The target is a bacterial protein containing a DUF2442 domain, and the sequence used here may cover only part of it. The binding site combines a short strand with neighboring loops and helices. The binder is a nanobody of 126 residues, numbered sequentially along its chain rather than by an antibody scheme.

Target: MPDVTGVECLENHRLALTFEDGARRELDVTELVPFDGVFAPLRNQDYFRSVRVNSDIGTIVWPNGADFCPDVLYERSRPMGAAHAQTAGGAAARP

Starting nanobody: QVQLQESGGGLVQAGGSLRLSCAASERLSSINAVGWFRQGPGKEREFAAAIFPVVGLNYYADSVKGRFTISRDNDKNTVYLQMNSLKPDDTAVYYCAAHREDTILDLPDPEAYAYWGQGTQVTVSS

Computed backbone of the complex, before any changes:
Amino acid sequence: MPDVTGVECLENHRLALTFEDGARRELDVTELVPFDGVFAPLRNQDYFRSVRVNSDIGTIVWPNGADFCPDVLYERSRPMGAAHAQTAGGAAARP
Amino acid sequence: QVQLQESGGGLVQAGGSLRLSCAASERLSSINAVGWFRQGPGKEREFAAAIFPVVGLNYYADSVKGRFTISRDNDKNTVYLQMNSLKPDDTAVYYCAAHREDTILDLPDPEAYAYWGQGTQVTVSS
């Protein structure tokens, strides 16, 4: 399973992930995290944007200690090219 | 009735590493959360780390974050705790615990977990 090497915050609770194999994938964190209990801070957008890559284990982490198993980041994310290719097929009906 | 069995404990020098395993008697997909707790000599049981094994979401206590990594192998029904940069203060009996129900869970609270392993000793020498 490839490691995460980059993370960018998108709108709402979505992330663009870059993996060591060069893949760019999009993840909707609301599908994985109950924003409750110890994870409640992630509901706040400013706090959500504090996410970092932990290069030692190849995943993303927040300051409160929340992280993901790296395989889930790859498996539960969607290829941006594949998802955008389907949407880009419609968006290629562009101006 | 989830049965849990820890393994992988032992004696290690400070700065060393160990990997603990918690084998579950059921598929991890039927378990909402697995937690690791530890009890040092003369101390109360304290939370170390937890995982929601289906979604792969993890949470760590401040005392171990950055040094410990929780993971799982769904095919083997096993949760792991990789412990790096061990300190003498990490000396404890380590327990895995499970919460099966899809209910609100206070992850650090040992009373939120209904099923417990028998523990594995980790001893970190100075």

The target's strand runs from Gly65 to Phe68 and leads into Cys69. Beside it lies a nonpolar patch that includes Val33, Pro34, Val38 and Phe39, with the acidic Asp36 nearby. The starting nanobody meets this surface with its CDR2 and CDR3 loops and some framework residues.

All structures and binding outcomes here are computational predictions, not experimental measurements. Each step makes mutations in the template, meaning the best design so far, and is judged against it.

## Step 1: Positions 57 and 104

The binder's Leu57 goes to Asp and Ile104 to Val. Leu57, in CDR2, packs against the target's Val33, Phe39 and Phe68, while Ile104, in CDR3, only grazes the target's Asp36.

The pair is strongly disfavored by the calculation, which finds no reliable binding geometry. Burying a carboxylate among nonpolar groups is probably costly, although the two mutations are not tested separately.

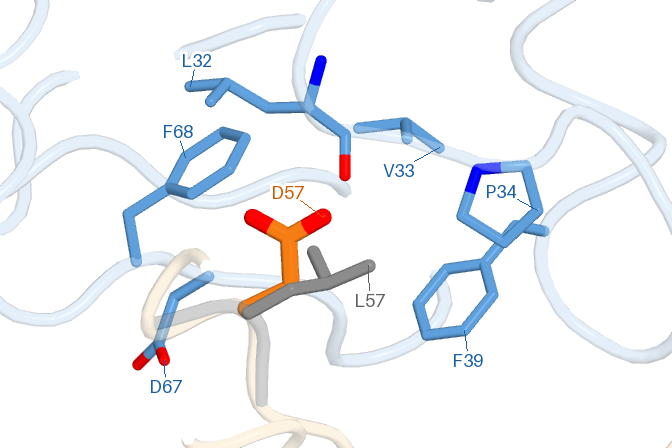
Leu57 to Asp, overlaid on the template's pose near the target's Val33, Phe39 and Phe68, with the old side chain gray, the new one orange and target residues blue. Only one of the repeated predictions is pictured each time, with dashes for its possible hydrogen bonds; the discussion ignores those that don't recur across predictions.

## Step 2: Positions 55 and 57

Two CDR2 residues change, Val55 to Trp and Leu57 to Met. Val55 lightly brushes the target's Leu32, Phe68, Val72 and Arg76, and Leu57 sits in its nonpolar patch.

The calculation heavily disfavors this variant and cannot place it with confidence. Tryptophan may be too bulky, or methionine may fit less well than leucine.

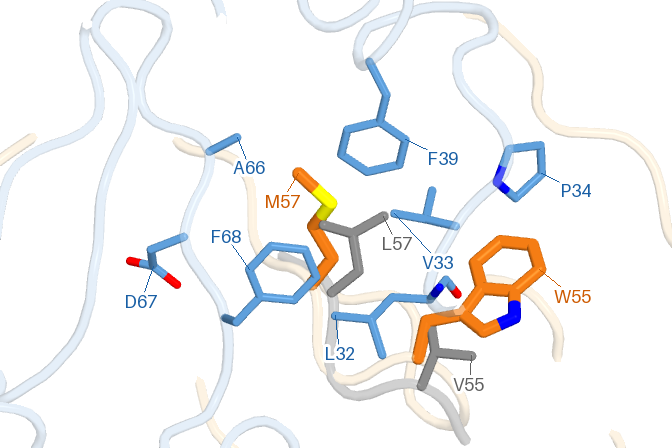
Val55 to Trp and Leu57 to Met, with the target's Leu32, Val33, Phe39 and Phe68.

## Step 3: Positions 54 and 57

Leu57 to Met now comes with Val54 to Gly. The binder's Val54 makes only glancing contact with the target's Arg76.

This combination is also strongly disfavored, and its placement is uncertain. Glycine could loosen CDR2, but methionine is common to this step and the previous one, which makes it a suspect.

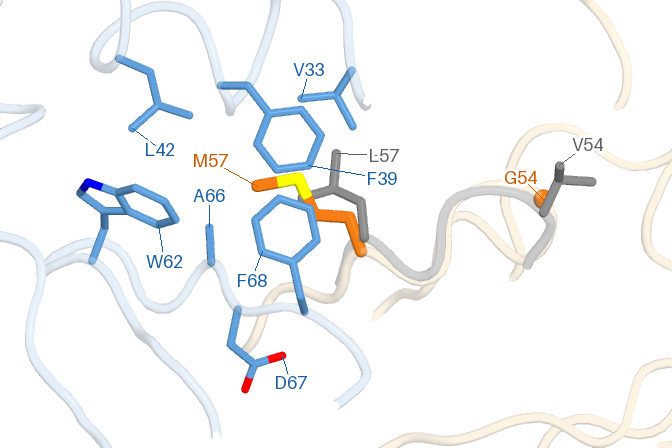
Val54 to Gly and Leu57 to Met, with the target's Val33, Phe39 and Phe68.

## Step 4: Positions 100 and 104

In CDR3, Arg100 goes to Leu and Ile104 to Gly. Arg100 has no consistent contact with the target, and Ile104 just reaches the target's Asp36.

The calculation favors the pair, and both mutations enter the template. Neither new residue touches the target consistently, so contacts do not explain the gain. A change in the loop's preferred shape is one possibility.

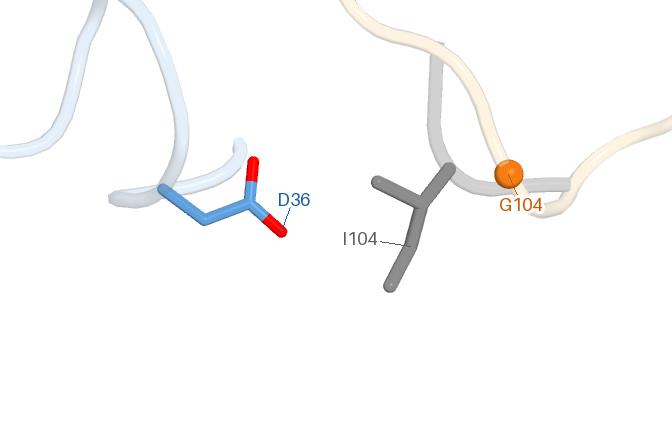
Ile104 to Gly beside the target's Asp36.

## Step 5: Positions 56 and 57

The mutations are Gly56 to Ser and Leu57 to Phe. The binder's Gly56 forms a backbone-to-backbone hydrogen bond with the target's Cys69, right beside the leucine's packing site.

The result is sharply disfavored, with no dependable model of the complex. Glycine permits backbone angles that serine adopts less easily, and a phenyl ring may crowd the patch. Either could be responsible.

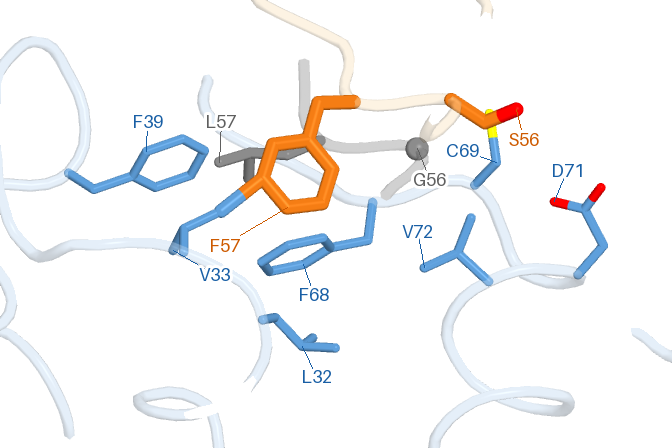
Gly56 to Ser and Leu57 to Phe, with the target's Phe39, Phe68 and Cys69.

## Step 6: Position 59

Tyr59 to Val is made alone. This CDR2 tyrosine lies against the target's Val38, Phe39 and Asn64.

Valine is disfavored by a wide margin, and no convincing arrangement emerges. Its short side chain probably cannot cover the surface that tyrosine spans.

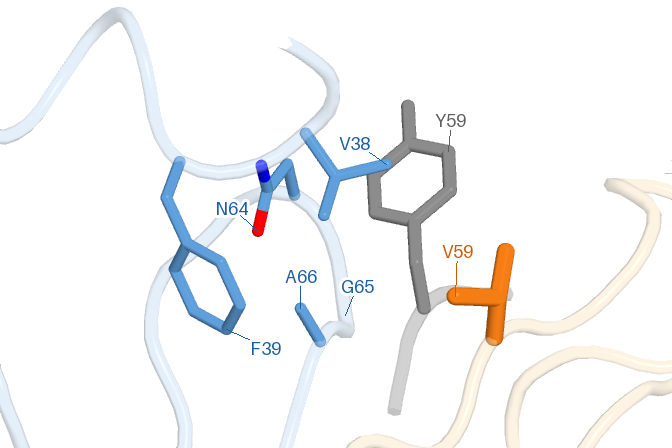
Tyr59 to Val, with the target's Val38, Phe39 and Asn64.

## Step 7: Position 52

Another single CDR2 mutation takes Phe52 to Leu. The phenyl ring rests on the target's Pro34 and Phe39.

The calculation strongly disfavors it and leaves the binder's position unresolved. Leucine is also nonpolar, so the site seems to need the size or flat face of the ring, which suits packing against proline and other aromatics.

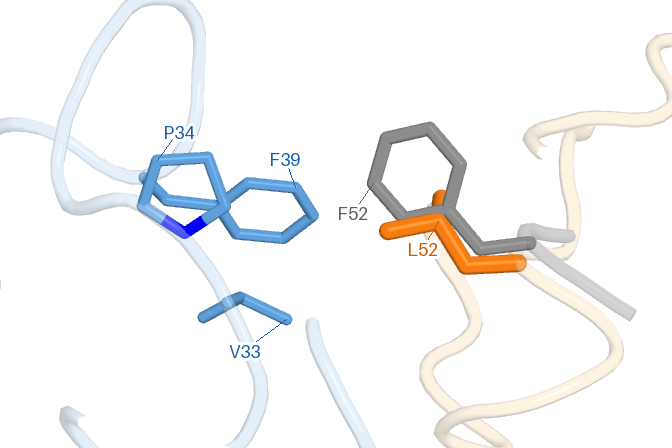
Phe52 to Leu, with the target's Pro34 and Phe39.

## Step 8: Positions 57 and 108

Leu57 to Gly is combined with Pro108 to Ser. Leu57 contacts the target's Val33, Phe39 and Phe68, and Pro108, in CDR3, leans on the target's Val38.

Together they are heavily disfavored, yielding no trustworthy complex. Both remove nonpolar surface and add flexibility, so the cost cannot be assigned to one.

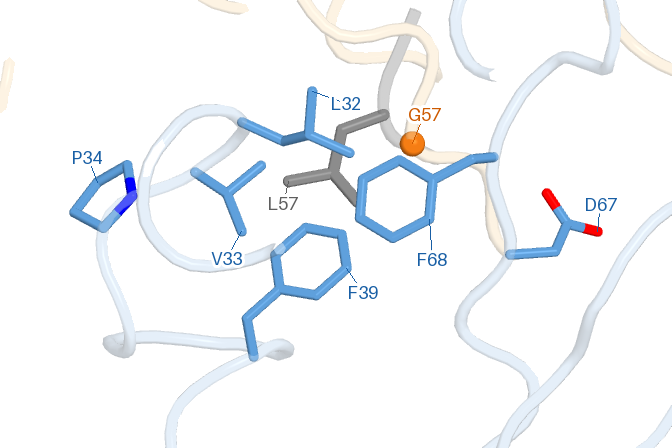
Leu57 to Gly, with the target's Val33, Phe39 and Phe68.

## Step 9: Position 59

Tyr59 to Phe removes only the hydroxyl from the binder's ring that covers the target's Val38, Phe39 and Asn64.

This too is strongly disfavored by the calculation, with no secure placement. The tyrosine's contacts show no hydrogen bond that would explain the loss. Taken with step 6, the result suggests that both length and the polar tip may matter.

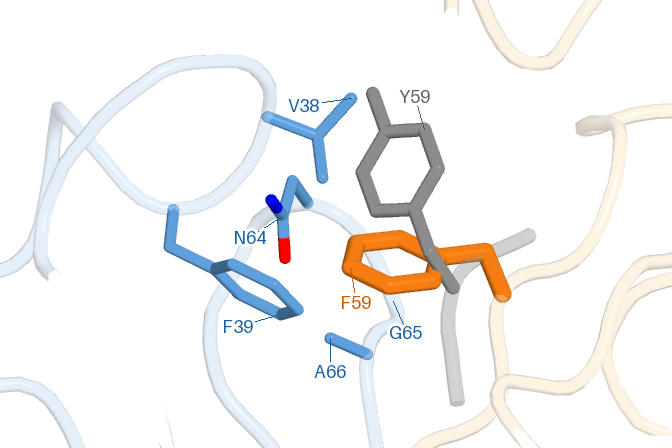
Tyr59 to Phe, with the target's Val38, Phe39 and Asn64.

## Step 10: Positions 31 and 57

Ile31 goes to Leu and Leu57 to Val. Ile31, in CDR1, makes no lasting contact with the target, whereas Leu57 is packed against it.

The variant is greatly disfavored and its binding mode is unclear. Valine may fall short of the patch, though an indirect effect from CDR1 cannot be excluded.

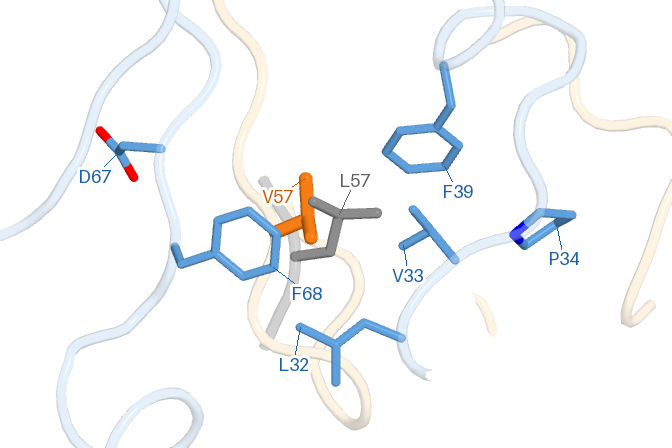
Leu57 to Val, with the target's Val33, Phe39 and Phe68.

## Step 11: Positions 56 and 57

Gly56 to Arg accompanies Leu57 to Val. These binder positions supply the backbone bond to the target's Cys69 and the adjacent nonpolar packing.

The calculation again strongly disfavors the change and settles on no clear complex. As in step 5, a side chain at 56 may disturb the close approach of the backbones, but the simultaneous loss of leucine clouds that inference.

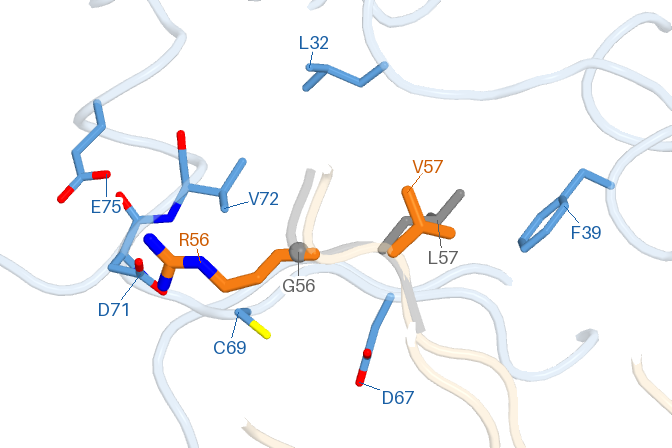
Gly56 to Arg and Leu57 to Val, overlaid on the template's pose near the target's Phe39, Cys69 and Asp71.

## Step 12: Position 55

The only mutation is Val55 to Arg. The binder's valine makes marginal contact with the target's Leu32, Phe68, Val72 and Arg76.

Arginine is favored by the calculation and joins the template. It hydrogen-bonds to the backbone of the target's Leu32 and packs on Pro34, although the binder's Val54 loses a backbone hydrogen bond to the target's Arg76. Arginine's length probably lets it reach a carbonyl that valine cannot use, while its hydrocarbon stem adds packing.

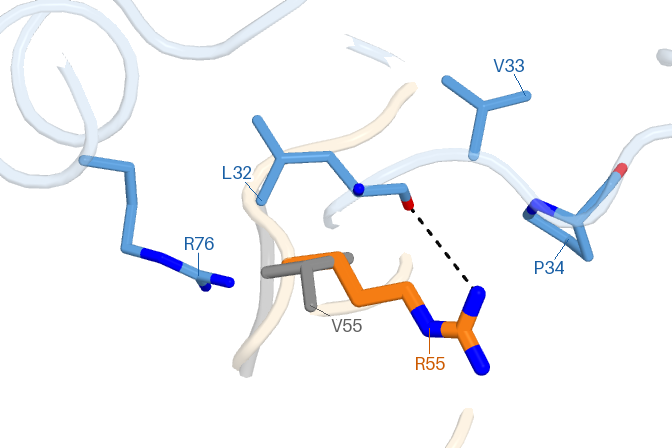
Val55 to Arg, with the target's Leu32, Pro34 and Arg76.

## Step 13: Positions 54 and 58

In CDR2, Val54 goes to Leu and Asn58 to Ser. Val54 now skims the target's Val72. Asn58 packs against the target's Asp67 and hydrogen-bonds to it through both backbone and side chain.

The pair is markedly disfavored, leaving no credible docked structure. Serine may be too short to reproduce asparagine's interactions, but the larger residue at 54 could also contribute.

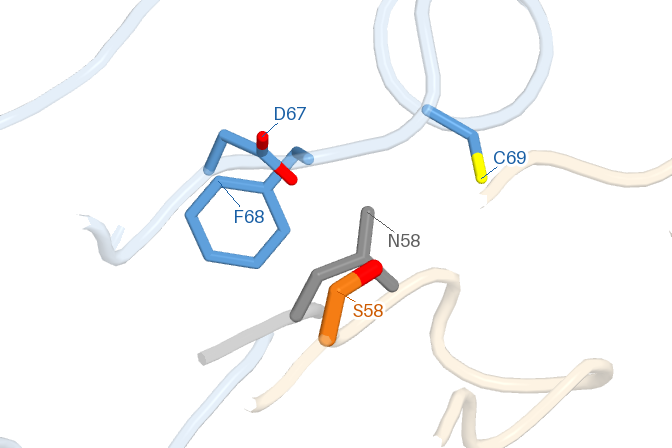
Asn58 to Ser, with the target's Asp67, Phe68 and Cys69.

## Step 14: Positions 55 and 57

Arg55 goes to Gln and Leu57 to Gly. The binder's arginine engages the target's Leu32 backbone and Pro34, and its leucine covers the nonpolar patch.

The calculation disfavors this by a large margin and cannot position the binder reliably. Glycine presumably leaves the patch unfilled, so little can be concluded about glutamine.

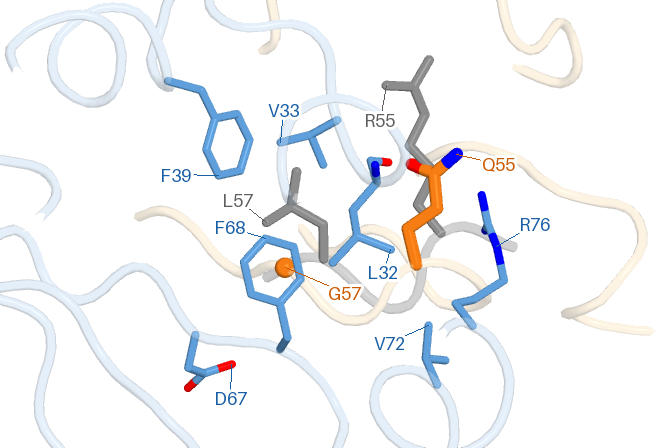
Arg55 to Gln and Leu57 to Gly, with the target's Leu32, Val33, Phe39 and Phe68.

## Step 15: Position 57

Leu57 to Met is now made by itself, changing the binder side chain that meets the target's Val33, Phe39 and Phe68.

Methionine is strongly disfavored. It still packs on the same residues, and the binder's Ile51 gains contact with the target's Cys69, but the binder's Arg55 loses its hydrogen bond to the target's Leu32. Leucine's branched shape may seat CDR2 more precisely than a flexible, unbranched chain does. Keeping the same neighbors does not guarantee the same fit.

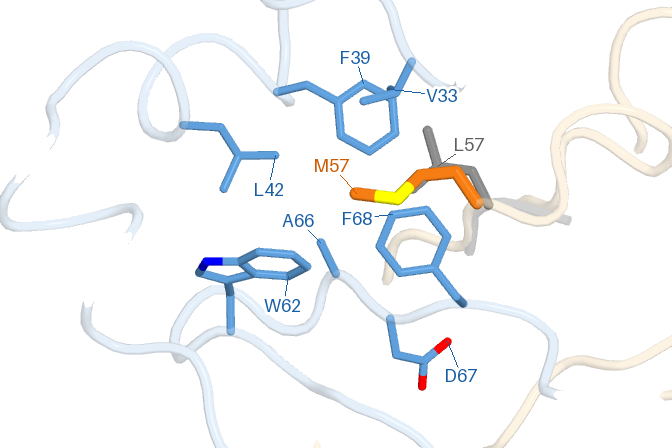
Leu57 to Met, with the target's Val33, Phe39 and Phe68.

## Step 16: Positions 105 and 109

The CDR3 mutations are Leu105 to Asp and Asp109 to Glu. Neither original residue contacts the target consistently.

This pair is favored by the calculation and is carried forward. The binder's Asp105 hydrogen-bonds to the backbone of the target's Gly37 and packs on Asp36, despite their like charges, while Glu109 makes no stable contact. Elsewhere, the binder's Ile51 packs on the target's Cys69, Arg55 packs on the target's Leu32, and Tyr60 gains a backbone bond with the target's Gly65. These additions may outweigh the repulsion, though neither mutation can be credited alone.

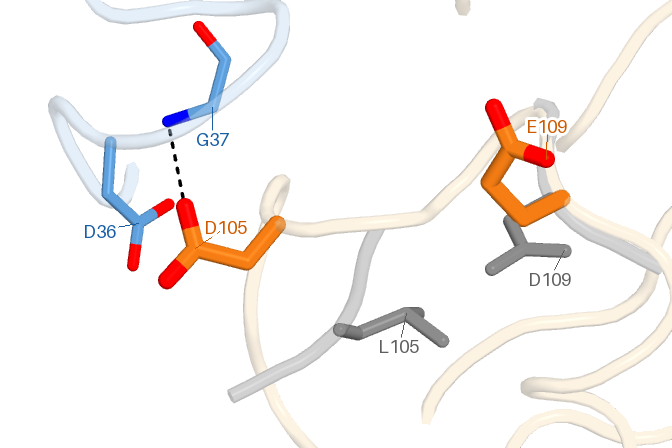
Leu105 to Asp and Asp109 to Glu, with the old binder overlaid on the new pose near the target's Asp36 and Gly37.

## Step 17: Positions 58 and 107

Asn58 goes to Val and Leu107 to Met. The binder's Asn58 is bonded to the target's Asp67, and Leu107, in CDR3, packs on the target's Val38 and Phe39.

The calculation strongly disfavors the pair and gives no firm binding geometry. Valine, like serine in step 13, lacks asparagine's amide, but methionine's effect is not separable.

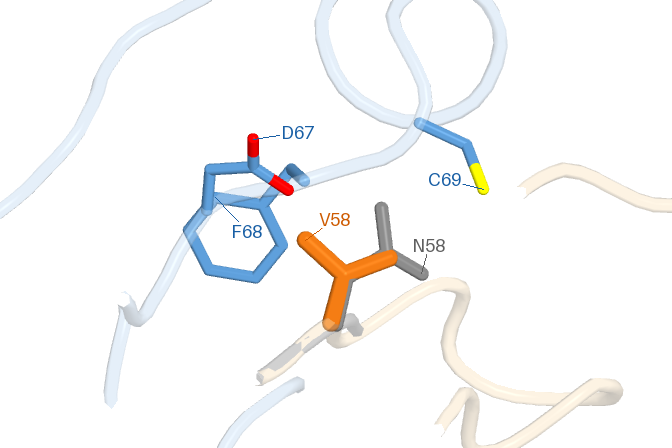
Asn58 to Val, overlaid on the template's pose near the target's Asp67, Phe68 and Cys69.

## The final design

The best design is the template from step 16, carrying Val55 to Arg, Arg100 to Leu, Ile104 to Gly, Leu105 to Asp and Asp109 to Glu. The calculation greatly favors it over the start and models its interface confidently.

Final nanobody: QVQLQESGGGLVQAGGSLRLSCAASERLSSINAVGWFRQGPGKEREFAAAIFPVRGLNYYADSVKGRFTISRDNDKNTVYLQMNSLKPDDTAVYYCAAHLEDTGDDLPEPEAYAYWGQGTQVTVSS

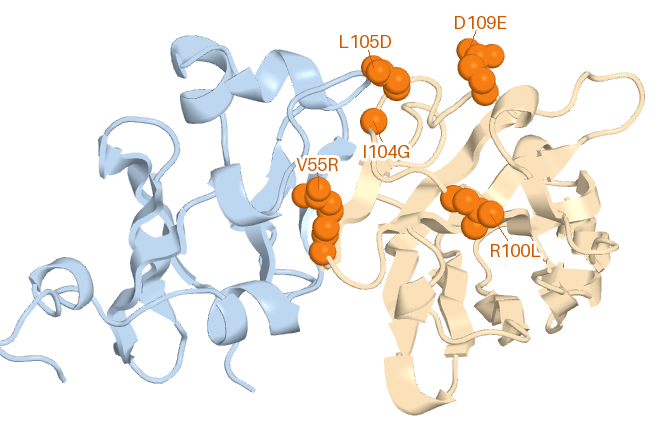
The final complex, with the target pale blue, the binder pale orange and side chains that differ from the start as orange spheres.

## What this target wants

The predictions favor a binder whose backbone pairs with the target's strand. The binder's Gly56, Asn58 and Tyr60 bond to the target's Cys69, Asp67 and Gly65, respectively. From the framework, Arg72 forms a salt bridge with the target's Asp71, and Lys65 bonds to the backbone of the target's Pro63, though neither is tested by mutation.

Around the target's Phe39, the predictions favor particular shapes: a phenyl ring at binder position 52, leucine at 57 and a complete tyrosine at 59. Even conservative replacements there are best avoided. Evidence for keeping the binder's Gly56, Asn58, Leu107 and Pro108 is less direct, because each changes only alongside another residue.

The predicted gains come at positions that start with little or no contact. Binder position 55 favors a long hydrogen-bond donor, arginine, reaching the target's Leu32 backbone. In the final CDR3, Thr103, Gly104 and Asp105 hydrogen-bond along the target's Asp36 to Val38 loop, suggesting that small or polar residues suit this edge. The predictions favor preserving the CDR2 core and adding hydrogen bonds around it.